User: The target is the bacterial RsbT antagonist protein RsbS.

Target sequence: MMTSESISVIRIHDVLLVTMPPDPDDTSVTILQEKVLNAMERYRVKGLVLDISAVQTMDSFFARVVAETAQMVVLMGGKTVIAGMQPSVAITATQLGLTLGGALTALNADLALDMISDIFQRGR

Starting minibinder sequence: MSKEEEKELAIEYLKLFGDLKEYTESKGLSKEEAKEKFKNEFKKLHSYFKDFFTEDEIIEIILNN

Predicted starting complex, target first:
Amino acid sequence: MMTSESISVIRIHDVLLVTMPPDPDDTSVTILQEKVLNAMERYRVKGLVLDISAVQTMDSFFARVVAETAQMVVLMGGKTVIAGMQPSVAITATQLGLTLGGALTALNADLALDMISDIFQRGR
Amino acid sequence: MSKEEEKELAIEYLKLFGDLKEYTESKGLSKEEAKEKFKNEFKKLHSYFKDFFTEDEIIEIILNN
Repeated sequence: MMTSESISVIRIHDVLLVTMPPDPDDTSVTILQEKVLNAMERYRVKGLVLDISAVQTMDSFFARVVAETAQMVVLMGGKTVIAGMQPSVAITATQLGLTLGGALTALNADLALDMISDIFQRGR
Repeated sequence: MSKEEEKELAIEYLKLFGDLKEYTESKGLSKEEAKEKFKNEFKKLHSYFKDFFTEDEIIEIILNN
């Protein structure tokens, strides 16, 4: 049986839009950081929108990978916006004592794309 | 977890979107324009937290935090 549930990576102007599936397995999460950072370097973009609106549960491994990815994006001179985080996911991150790598949060991906575009225009 | 603790966690969650206040101000959106622009998101948040907050209370926490 072949399962095709995967992380979606799309370039939109100067931003990488990454969309997580509803129940990302550990393998998908393990490669998330490499896949995202490689795509950001390949396309020469410094904005990352991580759309987790489909994710209903978060374990500590997923939360740590997200936080580490956001920190590495900062080291590259970029910004991360986490979009659509459900209350159950946020509560879990708080209970685990995790910050999300200094990432911003947005109600949805459309807002996240607007916010990150604004930041780059103003942060010159 | 007690209801008071659940409400406190809900407030902490809603404050994660405090940057929305700065965003709407930077775009020159009035509070009413922001309510309309994000109305579906506010409705979803209200549906999730209806035991603790009215929709207007949620909007107040996010836009006036």

Expert: All structures and effects on binding discussed here are computed predictions, not measurements.

User: Do D19E, N40D, L45M and D51E together make the binder bind the target better?

Expert: No, predicted binding stays about the same. In the binder's first helix, E19 rests against target M115, which D19 only grazes, while binder Y23 loses that contact. In the second helix, M45 meets target L107 more fully than L45 does, and binder L20 reaches it too. Positions 40 and 51 make no lasting target contact. The starting design remains the parent, the one that changes are made on.

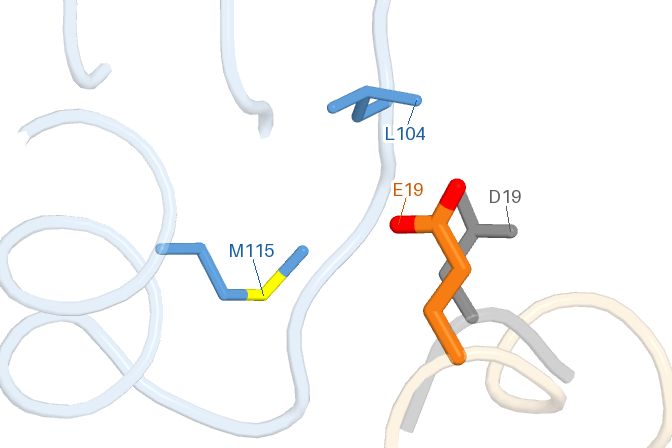
D19E near target L104 and M115, with the old side chain in gray, the new one in orange and target residues in blue. The close-ups each come from a single predicted structure, whose polar contacts are dashed; only those that persist from model to model count as bonds in the text.

User: Should Y23I be considered a gain-of-binding variant?

Expert: No, it is predicted to be neutral. Binder Y23, in the first helix, lies against target L111, D114 and M115 and hydrogen-bonds to D114. Isoleucine keeps only L111, and binder K27 loses its salt bridge to target D118. Binder D19 picks up target M115, which may partly compensate. The change is not kept.

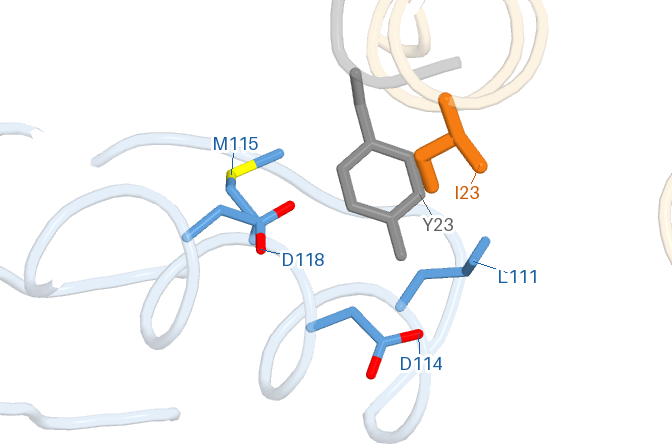
Y23I beside target L111, D114, M115 and D118.

User: After E41D, how well does this binder bind?

Expert: Far better than before, by prediction. In the second helix, both glutamate and aspartate touch target L107 and hydrogen-bond to target N108, so the contacts don't explain the gain. Aspartate is one carbon shorter and may hold the same bond with less strain or flexibility. This variant becomes the parent.

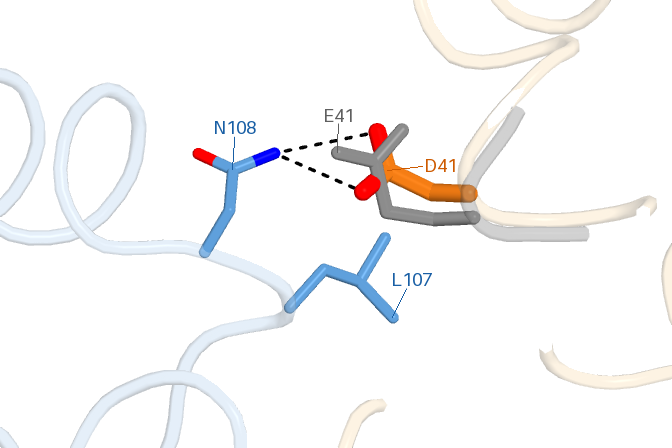
E41D beside target L107 and N108.

User: Would D41M tighten or loosen the grip on the target?

Expert: It is predicted to loosen it greatly. The binder has no reliable placement, so its new contacts are unknown. Methionine is longer and lacks the carboxylate that suits the amide of target N108, a plausible cause. D41 stays.

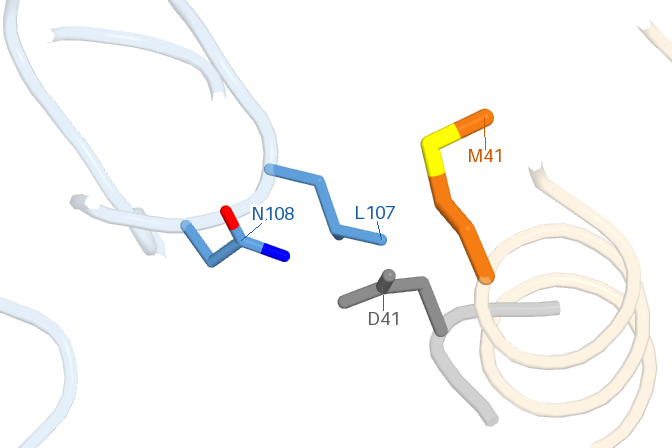
D41M with target L107 and N108.

User: Does the variant with E22N, S26R, F38Y and N64E bind more tightly than the parent?

Expert: Yes, it is modelled to bind more tightly. In the first helix, S26 only brushes target D118, whereas R26 forms a salt bridge with it and lies against target R122 despite their like charges. Binder Y23 gains contact with target D118 but loses its hydrogen bond to D114. In the second helix, Y38 touches target L111 as F38 does, and positions 22 and 64 stay off the target. The salt bridge is a likely contributor, though it isn't isolated. All four changes carry forward.

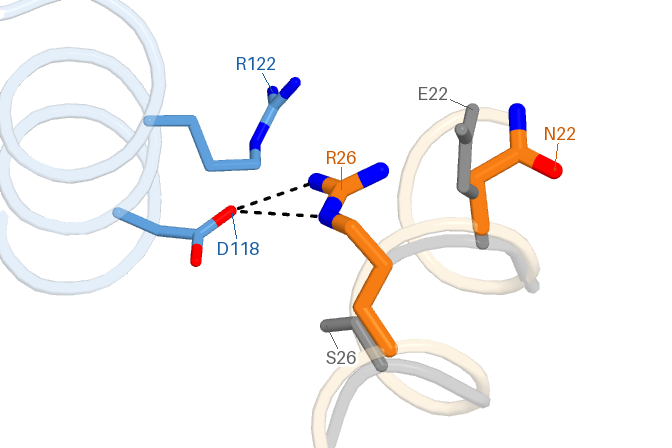
S26R and E22N with target D118 and R122.

User: Does E33D improve binding?

Expert: No, computed binding stays about the same. Neither acid engages the target from this second-helix position, and the parent keeps E33.

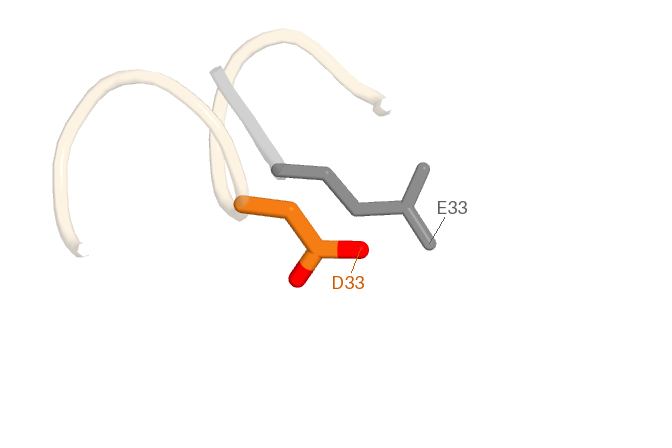
E33D, with no target residue close enough to draw.

User: Should F17V, R26V, Y38V and L45N together count as a gain of binding?

Expert: No, they bring a large predicted loss, with no dependable bound arrangement. In the parent, first-helix F17 covers target T105, A106 and L107, R26 pairs with target D118, and Y38 and L45 meet target L111 and L107 respectively. The replacements probably strip away both hydrophobic cover and charge pairing, but the blame can't be divided. The parent stands.

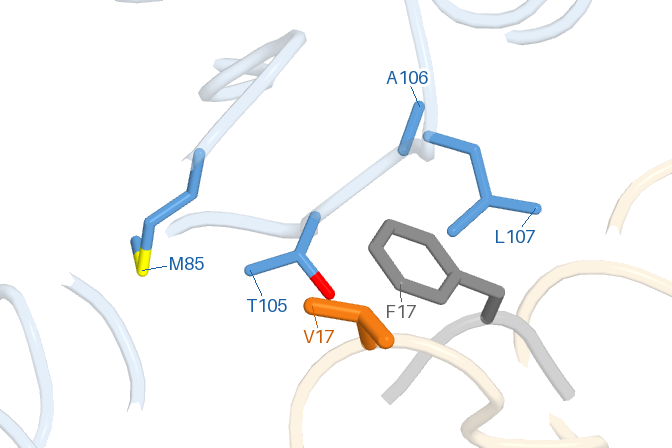
F17V with target M85, T105, A106 and L107.

User: After E6K, how well does the binder bind?

Expert: It is expected to bind about as well as before. The charge reverses early in the first helix, where neither side chain holds a target contact. E6 stays.

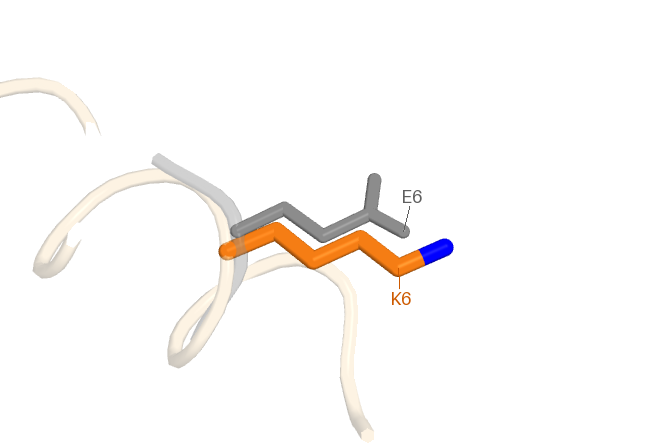
E6K, with no target residue within drawing range.

User: Would Y13M, A34V, D41F and F49Y tighten or loosen the grip?

Expert: Loosen it sharply, in the prediction, which no longer settles on a complex. The parent's Y13, in the first helix, hydrogen-bonds to the backbone of target M85 and lies over Q86, P87 and A90. Methionine cannot replace that hydroxyl, nor can phenylalanine replace D41's bond to target N108, so either loss could matter. Binder F49, in a loop, touches target P87 in the parent, while A34 is off the interface. None of this is kept.

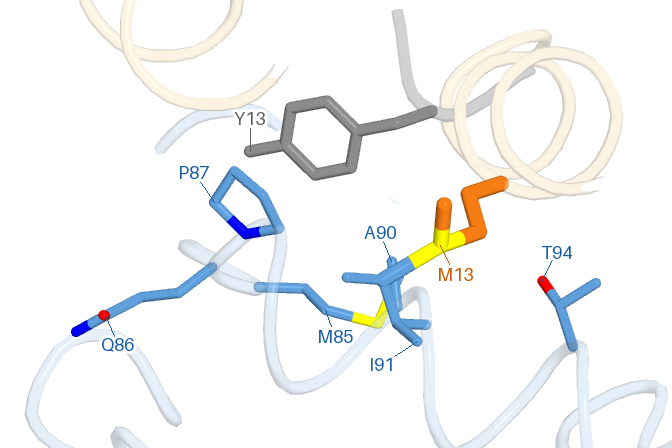
Y13M with target M85, Q86, P87, A90, I91 and T94.

User: Does the variant with L16F, L20R, Y38N and Y48K bind more tightly than the parent?

Expert: No, predicted binding is far weaker, and the binder's position is uncertain. In the parent, L16's backbone hydrogen-bonds to target T105, L20 and Y38 meet target L111, and Y48 rests on target P87. Charged or polar groups probably suit that leucine and proline poorly, and the bulkier F16 may add crowding. The parent is unchanged.

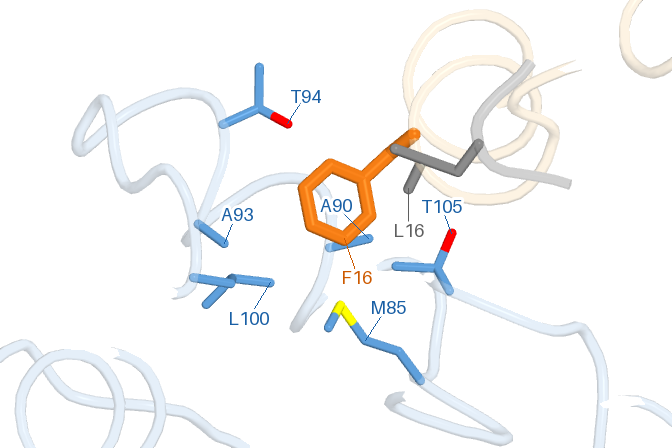
L16F with target M85, A90, A93, T94, L100 and T105.

User: Do D19G, L45A, S47E and N65Q make it bind better?

Expert: No, it is predicted to bind far worse, with no trustworthy placement. The parent's L45 touches target L107, D19 only skims target L104 and M115, and S47 and N65 make no stable contact. Alanine at 45 may leave a hydrophobic gap, though the other changes could contribute. The variant is set aside.

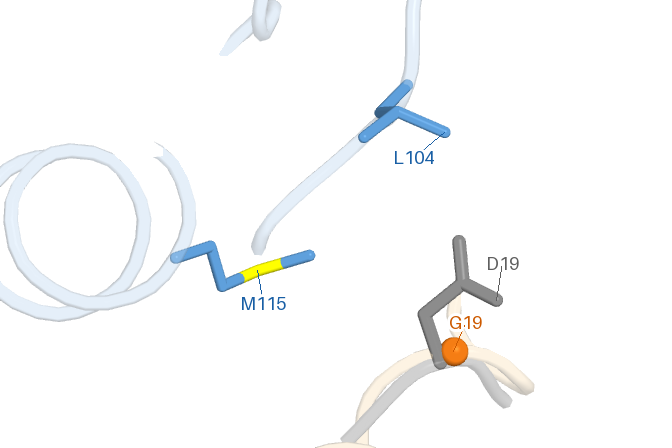
D19G with target L104 and M115.

User: Should the combination of D19P, T24A, A34V and E60D be considered a gain-of-binding variant?

Expert: Yes, it gains predicted binding. P19 only grazes target L104, T105 and M115, and the other changed residues stay clear of the target. The new contacts arise elsewhere, in the second helix: binder Y38 and F42 reach target L107, and D41 settles against target N108. A subtle shift of the helices could explain this, but no single change can take credit. This becomes the parent.

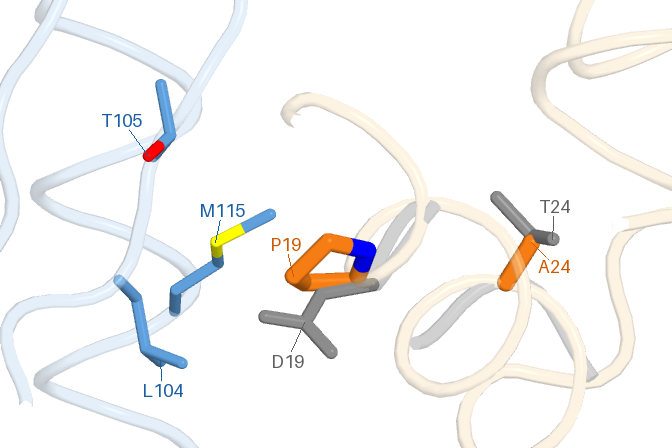
D19P and T24A with target L104, T105 and M115.

User: After D41Y, how well does it bind?

Expert: Far less well, by prediction, and no clear binding mode emerges. Binder D41 fits against target L107 and N108 and hydrogen-bonds to the latter. Tyrosine can hydrogen-bond too, but like methionine it is probably too large here, and it lacks the charge. D41 stays.

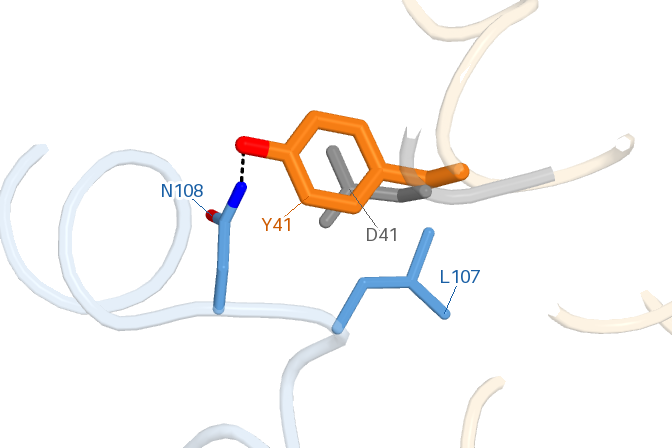
D41Y with target L107 and N108.

User: Would D41E, F42Q, K44H and Y48H tighten or loosen the grip?

Expert: The modelled grip loosens greatly. Among these second-helix changes, E41 keeps the hydrogen bond to target N108 but no longer nestles against it, and Q42 loses phenylalanine's contact with target L107. H44 gives up a faint touch on target S53, while H48 still meets target P87. Undoing the favorable E41D is a strong suspect, perhaps alongside the lost ring at 42. The parent stands.

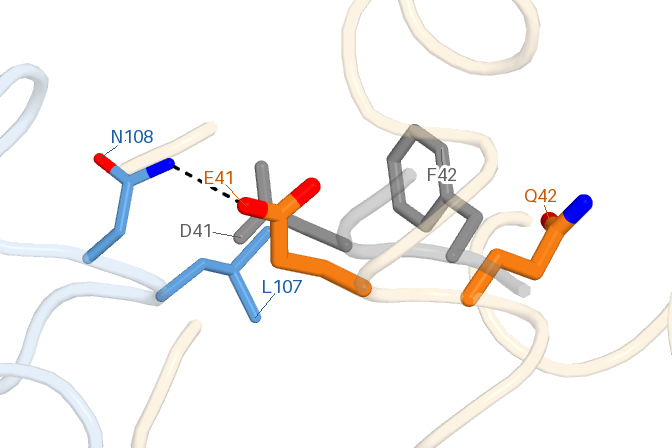
D41E and F42Q with target L107 and N108.

User: Does the variant with P19R, L20F, D41E and F42Y bind more tightly than the parent?

Expert: No, computed binding is much weaker. R19 leans on target L104, and F20 and Y42 preserve the contacts with target L111 and L107. E41 still hydrogen-bonds to target N108, but both it and binder Y38 lose target L107. The longer acid may again fit poorly, though it is not isolated here. These changes are dropped.

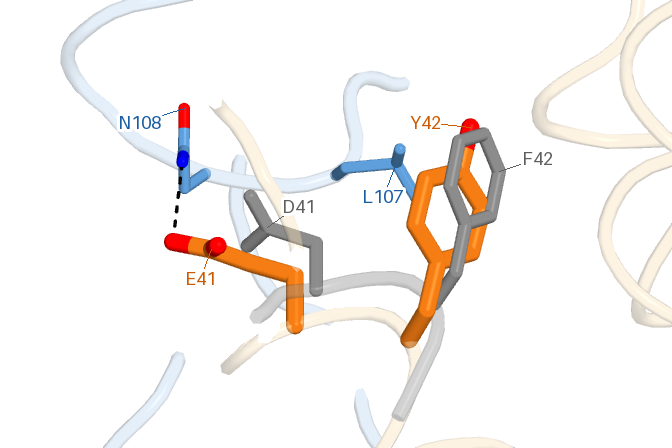
D41E and F42Y with target L107 and N108.

User: Does Y23V make it bind better?

Expert: No, it is predicted to bind worse. The tyrosine spans target L111, D114, M115 and D118, whereas valine reaches only L111. Binder K27 moves its salt bridge from target D118 to D114, and binder Y38 loses target L107. Reduced coverage may be responsible, but Y23I is neutral in the starting design, so the cost seems to depend on the replacement or the surrounding sequence. Y23 stays.

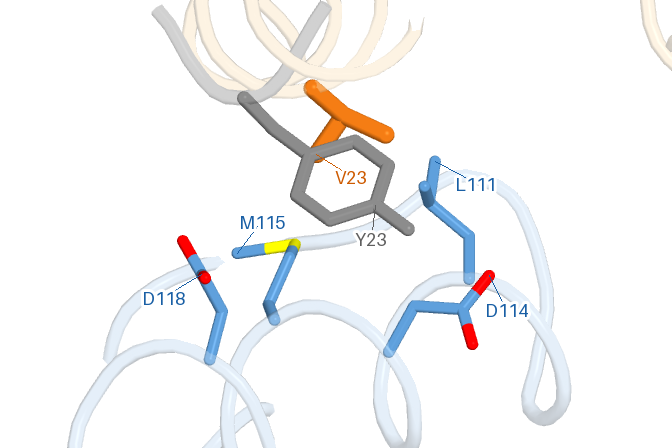
Y23V with target L111, D114, M115 and D118.

User: Should S2T be considered a gain-of-binding variant?

Expert: No, the predicted effect is neutral. These similar side chains sit in the binder's opening loop without engaging the target. S2 stays.

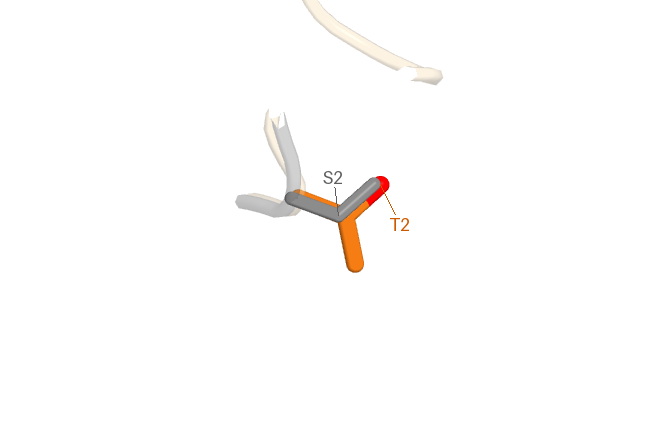
S2T, with no target residue near enough to show.

User: After Y13H, F17L, R26Q and Y38L, how well does it bind?

Expert: Much less well, according to the prediction. H13 lacks tyrosine's bond to the target M85 backbone and lies against A90, I91 and T94. L17 meets target M85 instead of T105 through L107, Q26 touches target D118 without a salt bridge, and L38 keeps target L111 but loses L107. The smaller side chains appear to let the binder slip to a different position. The parent is retained.

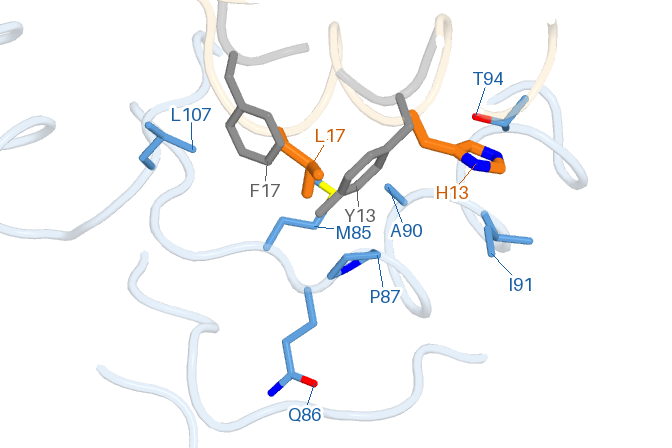
F17L and Y13H, with the old binder laid onto the new pose, beside target M85, Q86, P87, A90, I91, T94 and L107.

User: Would Y23T tighten or loosen the grip?

Expert: It is expected to loosen it. Like valine, threonine retains only target L111, and binder K27 switches from target D118 to D114. Binder R26 also stops leaning on target R122. Since a polar and a nonpolar residue of similar shape both fall short, limited reach is the likelier cause. Y23 stays.

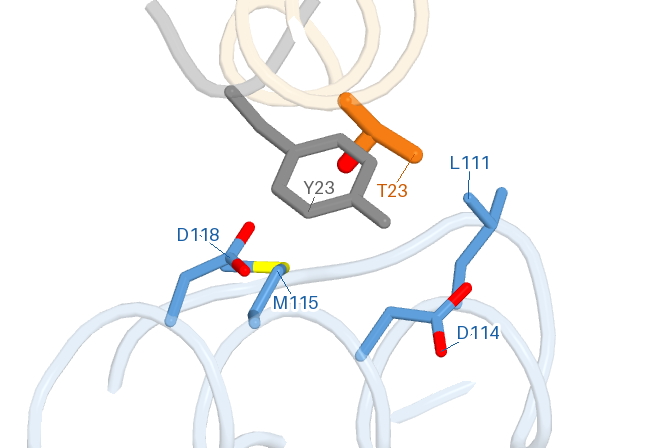
Y23T with target L111, D114, M115 and D118.

User: Which design comes out best overall?

Expert: The current parent, carrying D19P, E22N, T24A, S26R, A34V, F38Y, E41D, E60D and N64E. It is predicted to bind far better than the start, with a confidently modelled interface.

Final sequence: MSKEEEKELAIEYLKLFGPLKNYAERKGLSKEEVKEKYKNDFKKLHSYFKDFFTEDEIIDIILEN

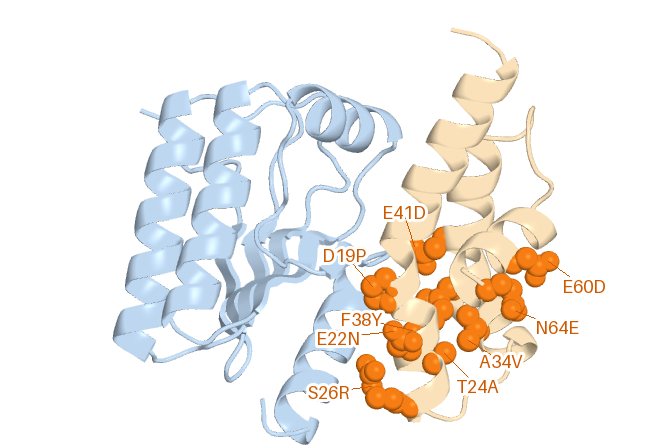
The final complex, with the target in pale blue, the binder in pale orange and side chains that differ from the start as orange spheres.

User: What does this target want from a binder?

Expert: The predictions most clearly favor aspartate at binder position 41, hydrogen-bonded to target N108. Glutamate, methionine and tyrosine each fare far worse there.

They also favor substantial hydrophobic or aromatic side chains around target L107 and L111, supplied by binder F17, L20, Y38, F42 and L45, with L16 against target T105. At one edge, binder Y13, Y48 and F49 set rings against target P87, and Y13 bonds to the target M85 backbone. At the other, binder Y23 lies along the target helix, while the positive R26 and K27 pair with target D118. Apart from positions 23 and 41, these preferences are inferred from contacts and grouped changes.

The predictions argue against valine or threonine at 23, and against making the hydrophobic contact residues smaller or strongly polar. Single changes away from the interface, at binder positions 2, 6 and 33, offer no predicted gain.